# Reading a minibinder interface on a PTS sugar transporter

A tyrosine sits in a loop of our target, a PTS sugar transporter from Bacillota, at the edge of a largely hydrophobic pocket. The site continues along a helix bearing methionines, a leucine and arginines, and on to a loop near the N-terminus.

Target sequence: MIKLLRVDYRLVHGQVAISWSRHIGADCILVANDEVAKDEMRQSMLRLSKPQGMKLVIKSIEDSVKSIKSGVTDKYKMFIVVNNIQDVERLAKEIPELNYVNLGVLPANENTKALSKAINVTSEDVKTLKKLLAKNIEIDIQQVPTEAITHVDEKLLES

The binder has 65 residues, arranged as two helices and a tail.

Starting sequence: SQRERQRLMQAMQAIVRALIDRLWELPPGSPAARAILELIRDMAKIAKALFGDEFNQKEDDQAFN

Computed backbone of the complex, before any changes:
């Protein structure tokens, strides 16, 4: 069962991952990322940072979809993390039960605009977020569970 | 000895974990956070050279089997 899909550029952020895992009652973290799936050093860092009492599984986006569709993940209370908005769209195209997205942290650079203090998006990200909204996927900005939710709508994306 | 090797591996895991914990205390994208991330990457390279896959703690890979 998928409990949450979160976007965070660090994938798993220690205390934030602990807080979210407790809040949603998760027992398994799926790190879905093509680059990490091929990078043993990144995998090692993530495994060392996992919350106590959690399983942490690292897969490419394609293998994440395959695992979810096979039903092998149904027995887990899944916390899925990706590090970019395009990978949200890749998962959502294949997994119809994905109807909610948490935007946690995306850093600023020369090509981004801020939707909040923690969420910075490119023009390409805005296009992808609009497509997700058009598919009736709810998108909220919330870095930590105790923070007030900012709902993402077309007005926010145009601002 | 194997016991000394095991102690060194565990000490390096503890150091890397402490660096990761420090990383989470820093503002996202800050120069200090980026510097700590680079140090973690360097430590992971050294640990792989010294201990191979033993450092890596891969047991959860079986969860989707």
């Amino acid at each position: 069962m998928i409990k949450l899909l979160r976007v965070d550029y660090r994938l798993v952020h220690g205390q934030v991952a602990i807080s979210w895992s407790r809040h949603i009652g998760a027992d398994c973290i799926l790190v879905a990322n093509d680059e990490v799936a091929k990078d043993e050093m990144r995998q090692s860092m993530l495994r060392l940072s996992k919350p106590q009492g959690m399983k942490l599984v690292i897969k490419s986006i394609e293998d994440s979809v395959k695992s979810i569709k096979s039903g092998v993940t149904d027995k887990y209370k899944m916390f899925i993390v990706v590090n970019n908005i395009q990978d949200v769209e890749r998962l959502a195209k294949e997994i119809p039960e994905l109807n909610y997205v948490n935007l946690g942290v995306l850093p600023a650079n020369e090509n981004t605009k801020a939707l909040s203090k923690a969420i910075n998006v490119t023009s390409e990200d805005v296009k992808t977020l609009k497509k997700l909204l058009a598919k009736n996927i709810e998108i909220d900005i919330q870095q930590v569970p105790t923070e007030a939710i900012t709902h993402v709508d077309e007005k926010l994306l145009e601002s | 000895s194997q016991r000394e090797r095991q102690r060194l591996m565990q000490a390096m895991q503890a150091i890397v974990r402490a660096l990761i914990d420090r990383l989470w205390e820093l503002p996202p994208g800050s120069p200090a956070a980026r510097a700590i991330l680079e140090l973690i990457r360097d430590m992971a390279k050294i640990a792989k050279a010294l201990f191979g896959d033993e450092f890596n703690q891969k047991e959860d890979d079986q969860a989707f089997n």

Every structure and outcome here comes from computation, with nothing measured at the bench. Each variant is built on, and compared with, the best design so far, called the incumbent.

Variant 1. Q: In the model, does F64->Y tighten or loosen the complex? A: It loosens it, and the incumbent stays. In the binder's tail, F64 fills the target pocket lined by residues including L30, V57, V72, Y76 and M78. Tyrosine adds only a hydroxyl, which may be costly to bury, but the variant cannot be placed reliably enough to tell.

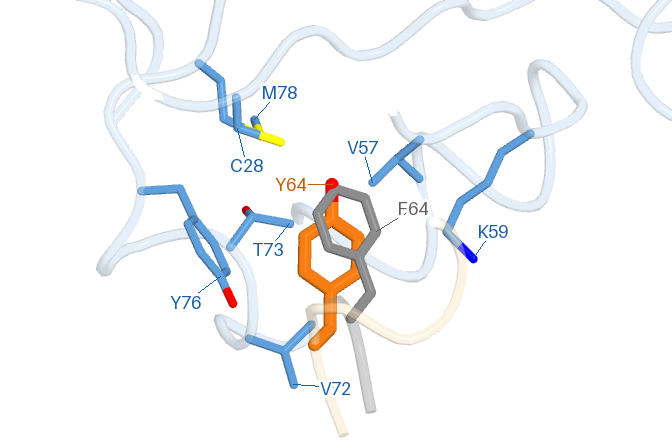
F64->Y near target V57, Y76 and M78, with the old side chain gray, the new one orange and target residues blue. Here and below, any dashes link polar atoms that lie close in one sampled model; the text follows the consensus of the predictions, so the two can differ.

Variant 2. Q: Before ordering P28->D with A44->P, should we expect binding to suffer? A: Yes, predicted binding drops, and neither is kept. Binder loop residue P28 rests against target Y9, while A44 in helix 2 grazes target M41. The variant has no dependable pose. Proline may disrupt the helix, although the pair hides each substitution's share.

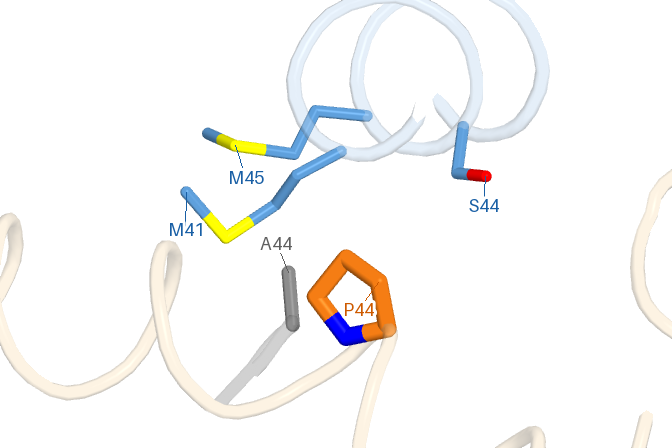
A44->P beside target M41, S44 and M45.

Variant 3. Q: Could F55->S boost affinity for the target? A: No, predicted affinity falls sharply, so F55 stays. This tail phenylalanine lies against target L48. A small, polar serine probably cannot cover that leucine, and the model finds no convincing placement for the binder.

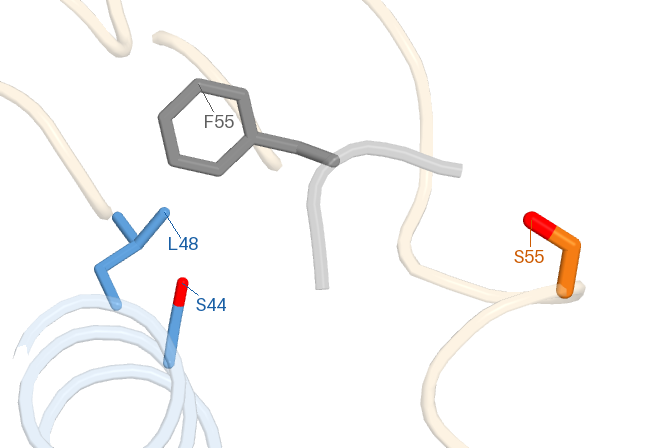
F55->S laid onto the earlier pose, near target S44 and L48.

Variant 4. Q: Does K45->L make the modelled complex tighter or looser? A: Neither, and the incumbent stands. At this helix 2 position, neither lysine nor leucine keeps a lasting contact with the target, which may explain why the charge matters so little.

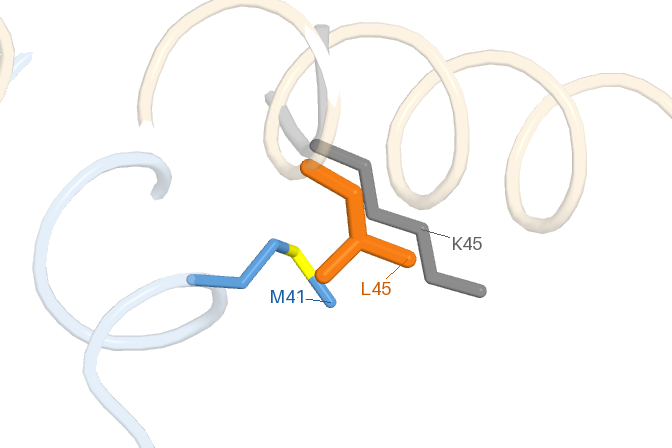
K45->L shown with target M41.

Variant 5. Q: Before P28->D and A44->L go on the order sheet, do they hurt binding? A: No, predicted binding improves greatly, making this the incumbent. Binder D28 still touches target Y9 and adds a salt bridge to target R10, which also gains a backbone hydrogen bond with binder W24. The larger L44 reaches target S44. Either substitution, or both, could supply the gain.

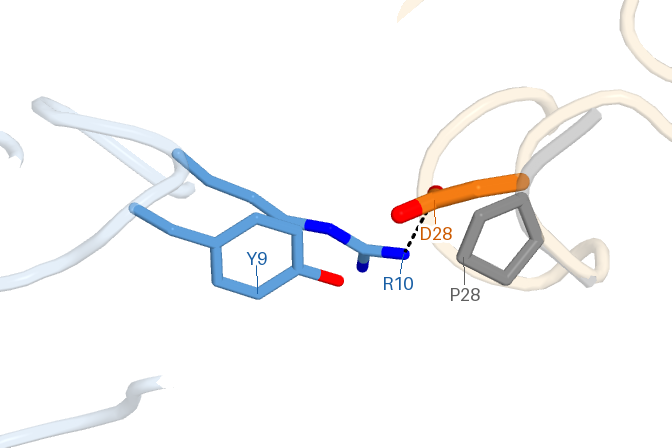
P28->D near target Y9 and R10, with the old binder laid onto the new pose.

Variant 6. Q: Could N56->D with A63->G strengthen binding? A: Yes, the model predicts so, and both carry forward. Binder D56 keeps asparagine's hydrogen bond to target S44, nestles against S44, R47 and L48, and adds a salt bridge and backbone hydrogen bond with R47. At binder position 63, the backbone hydrogen bond moves from target Y76 to K55. Elsewhere, binder D28 loses its salt bridge. An acid beside arginine plausibly helps, but its effect is not isolated.

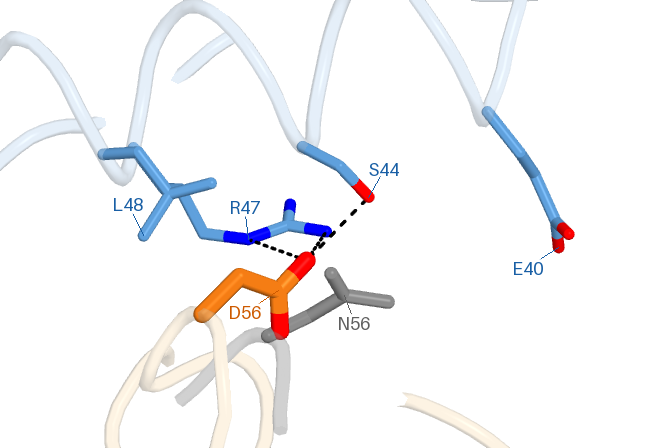
N56->D among target E40, S44, R47 and L48.

Variant 7. Q: Do I40->D and D56->W tighten or loosen the computed complex? A: They loosen it severely and are dropped. Binder I40 in helix 2 contacts target M41 and M45, and binder D56 pairs with target R47. No reliable pose emerges. Placing a charge against methionines and removing a salt bridge could both be costly.

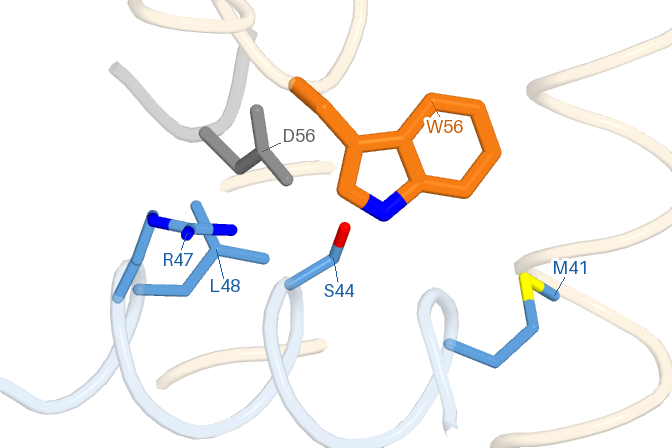
D56->W near target M41, S44, R47 and L48.

Variant 8. Q: Before we order F55->V with N65->W, is binding likely to suffer? A: Yes, predicted binding suffers badly, and the incumbent holds. Binder V55 hardly reaches target L48. The binder's last residue gives up its backbone hydrogen bond to target K75 and, as tryptophan, enters the pocket that F64 uses in the incumbent. The pose shifts, perhaps reflecting both weaker leucine packing and competition between rings.

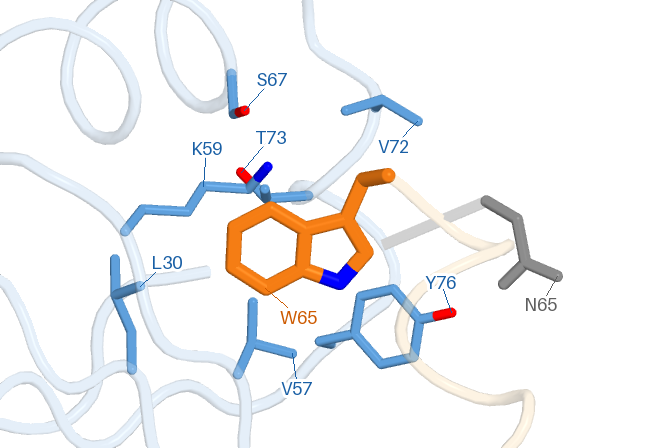
N65->W among target L30, V57, V72 and Y76.

Variant 9. Q: Might Q13->I and I20->L raise affinity? A: No, computed affinity is much lower, so neither stays. In binder helix 1, Q13 leans on target L48 whereas I13 only brushes it, and position 20 contacts target M45 either way. Binder W24, I40 and F55 lose packing against target Y9, M41 and L48 respectively, suggesting that changes in shape here disturb the wider fit.

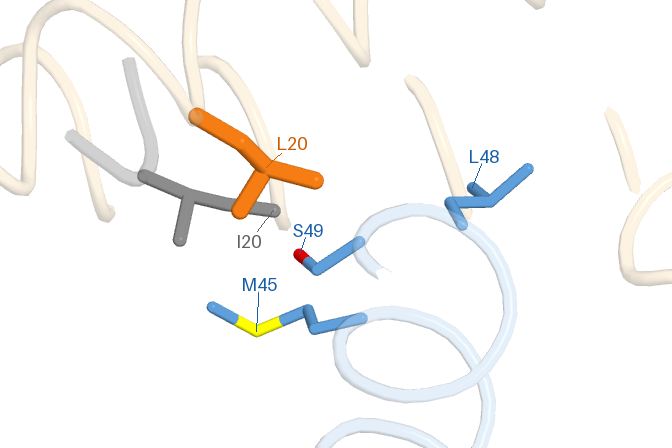
I20->L beside target M45, L48 and S49.

Variant 10. Q: In the model, does D28->P tighten or loosen the complex? A: It tightens it, and the starting proline returns to the incumbent. Binder D28, now without its salt bridge, only skims target Y9, while proline sits against both Y9 and P107 of the target. Its rigid, nonpolar ring probably suits those rings better. This hints that A44->L drove the gain in variant 5, though the background has since changed.

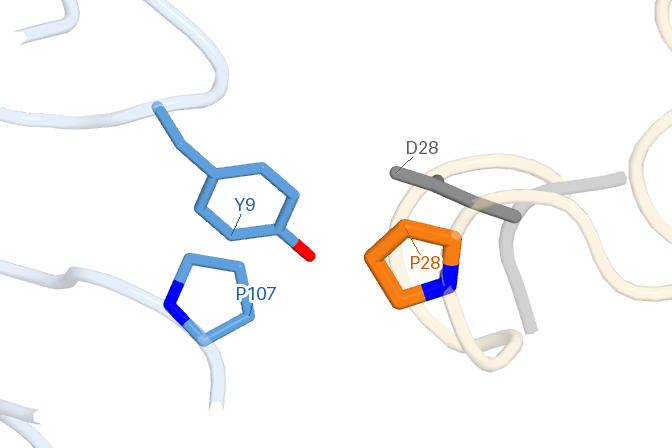
D28->P beside target Y9 and P107.

Variant 11. Q: If G63->Y and F64->N go into an order, will binding suffer? A: No, the prediction is essentially neutral, and the incumbent remains. Binder N64 leaves the pocket and makes backbone hydrogen bonds with target K75 and Y76. Position 63, previously bonded to target K55, now fills the pocket with tyrosine. One ring apparently stands in for its neighbor.

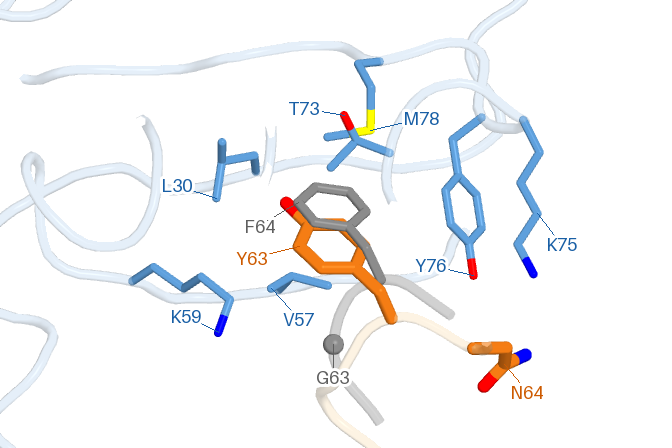
G63->Y and F64->N near target V57, K75 and Y76, with the old binder laid onto the new pose.

Variant 12. Q: Could N65->E boost binding? A: No, predicted binding stays level, and N65 is retained. The binder's last residue trades a backbone hydrogen bond with target K75 for contact with target V72, seemingly an even exchange.

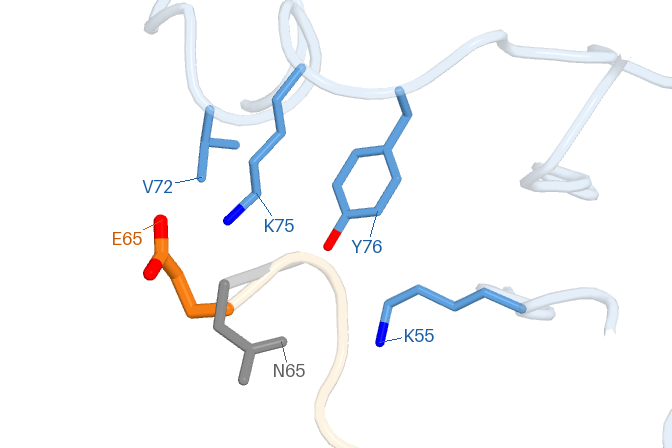
N65->E near target K55, V72, K75 and Y76.

Variant 13. Q: Is the modelled complex tighter or looser with Q57->G and D61->S? A: It is about the same, so neither is adopted. Binder position 57 only grazes the target either way. Binder S61 still touches target R47 but loses aspartate's salt bridge, which may be dispensable because binder D56 also pairs with that arginine.

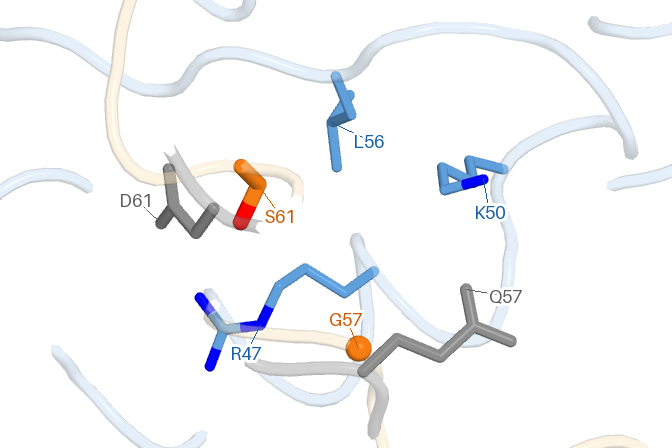
Q57->G and D61->S near target R47, K50 and L56.

Variant 14. Q: Before ordering D56->W with G63->W, should we expect a cost? A: Yes, predicted binding weakens, and both are discarded. Binder W56 merely rests on target S44, without aspartate's hydrogen bonds or salt bridge, and binder K58 loses its own bridge to target E40. W63 preserves the backbone bond to target K55, so the contacts point toward position 56 without proving it responsible.

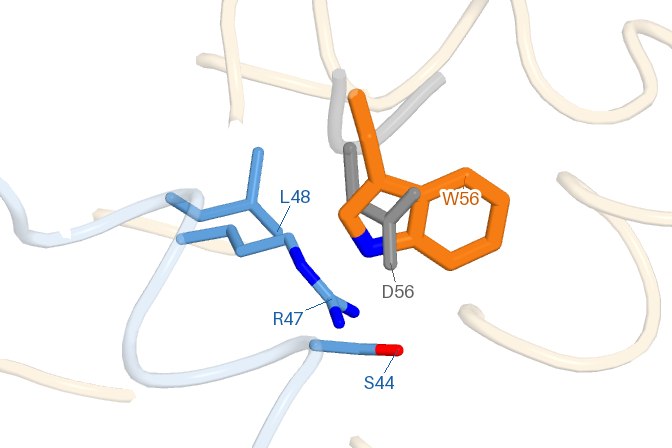
D56->W beside target S44, R47 and L48.

Variant 15. Q: Could D56->Y and F64->T improve affinity? A: No, expected affinity declines, and the incumbent stays. Binder Y56 still hydrogen bonds to target S44 but has no charge to offer R47. Binder T64 touches only target Y76, giving up most of phenylalanine's pocket contacts. Both losses plausibly contribute.

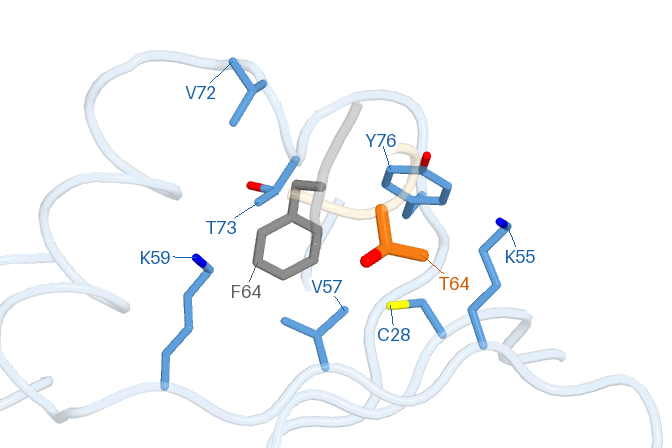
F64->T near target V57, V72, T73 and Y76.

Variant 16. Q: Do D21->A and I46->L tighten or loosen the predicted complex? A: Neither, and they are not carried forward. Binder position 21 in helix 1 loses a glancing contact with target H13, while position 46 in helix 2 has no stable target contact before or after. Both appear peripheral.

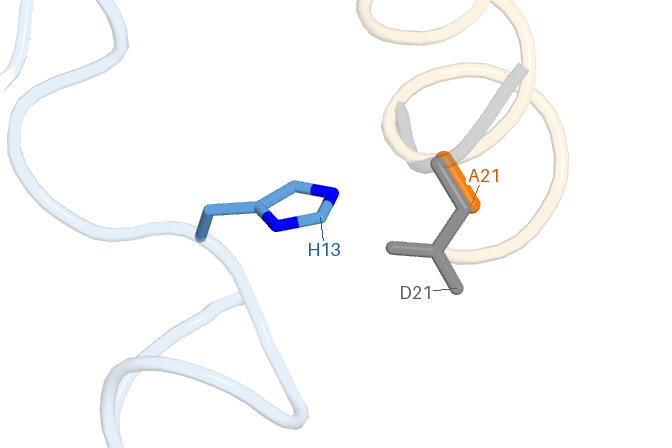
D21->A near target H13.

Variant 17. Q: Before R41->K and L44->Y join the order, do they hurt binding? A: Yes, modelled binding is weaker, so both are left out. In binder helix 2, K41 touches target M41 as arginine does, and Y44 adds M41 to leucine's contact with target S44. However, binder L37 and D56 lose packing against target M41 and R47 respectively. The bulkier ring may crowd this surface.

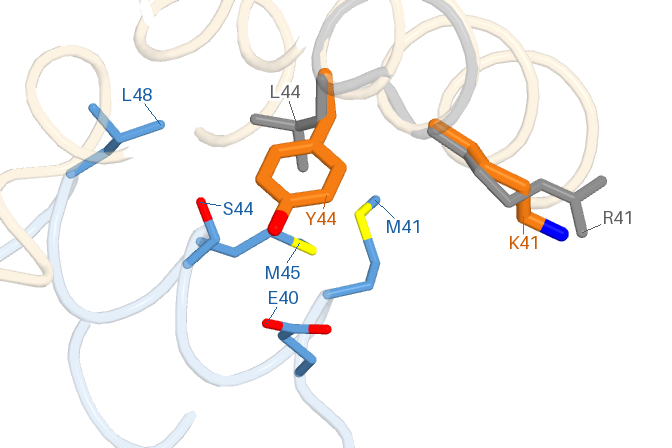
R41->K and L44->Y facing target M41, S44 and M45.

Variant 18. Q: Might R17->F with R41->L boost binding? A: No, predicted binding falls steeply, and both arginines stay. Binder R17 in helix 1 lies against target L48 and hydrogen bonds to its backbone, while binder R41 touches target M41. Phenylalanine's side chain cannot make that bond, but without a trustworthy pose the cause remains uncertain.

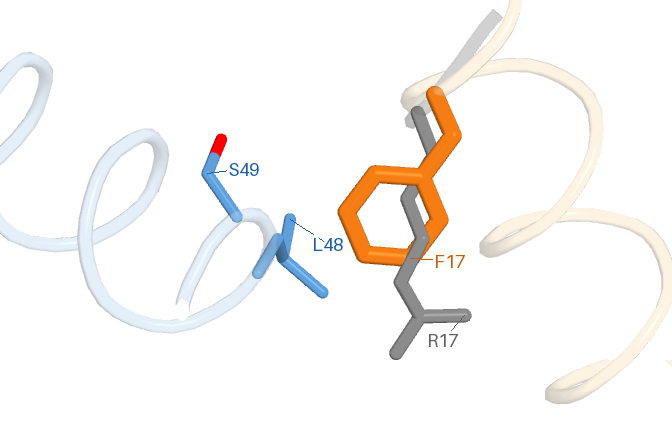
R17->F laid onto the earlier pose, near target L48 and S49.

Variant 19. Q: In the model, do D56->W and F64->Y tighten or loosen the complex? A: They loosen it, leaving the incumbent in place. Binder Y64 occupies the pocket much as phenylalanine does, so tyrosine can fit, despite variant 1. Binder W56 touches target R47 but lacks the salt bridge and the hydrogen bond to target S44, a plausible source of the decline.

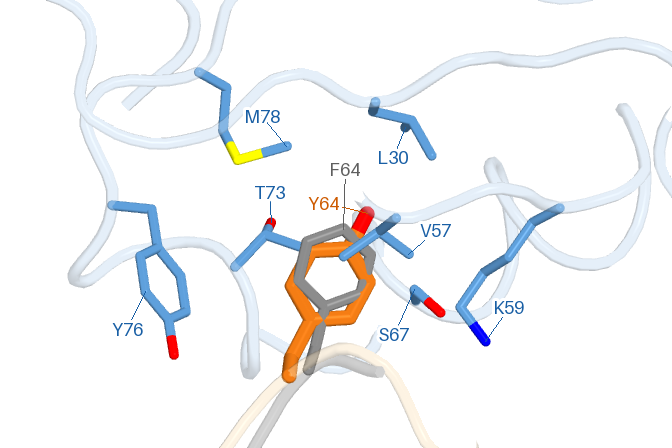
F64->Y among target L30, V57, Y76 and M78.

The best design overall is variant 10. It differs from the start by A44->L, N56->D and A63->G, has a confidently modelled interface, and is predicted to bind far better.

Final sequence: SQRERQRLMQAMQAIVRALIDRLWELPPGSPAARAILELIRDMLKIAKALFGDEFDQKEDDQGFN

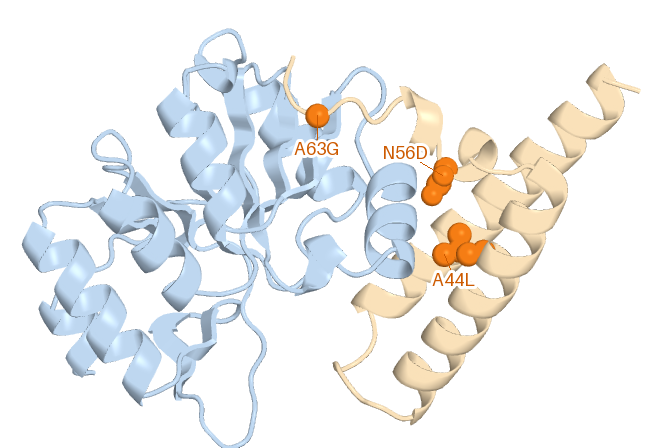
The final complex, with the target pale blue, the binder pale orange and side chains that differ from the start as orange spheres.

What does this target want from a binder? The predictions favor an aromatic ring in the pocket around target V57, V72, Y76 and M78. Binder F64 provides it, and Y63 paired with N64 does about as well. They also favor a compact acid at binder position 56, facing target S44 and R47, and a large hydrophobic side chain, F55, against target L48.

Along the helices, the favored design covers target M41 and M45 with aliphatic I20, L37 and I40, sets L44 against target S44, and offers R17 to the backbone of target L48. Binder W24 and P28 supply rings for the surface around target Y9. Binder positions 21, 45, 46, 57 and 61 appear more forgiving.

The predictions argue against shrinking F55, leaving the pocket without a ring, or simply swapping F64 for tyrosine. Aromatics at binder position 56, a charge at 40, proline or tyrosine at 44, tryptophan at 65, Q13->I with I20->L, and hydrophobic replacements for R17 and R41 also look best avoided, although that evidence comes only from paired substitutions.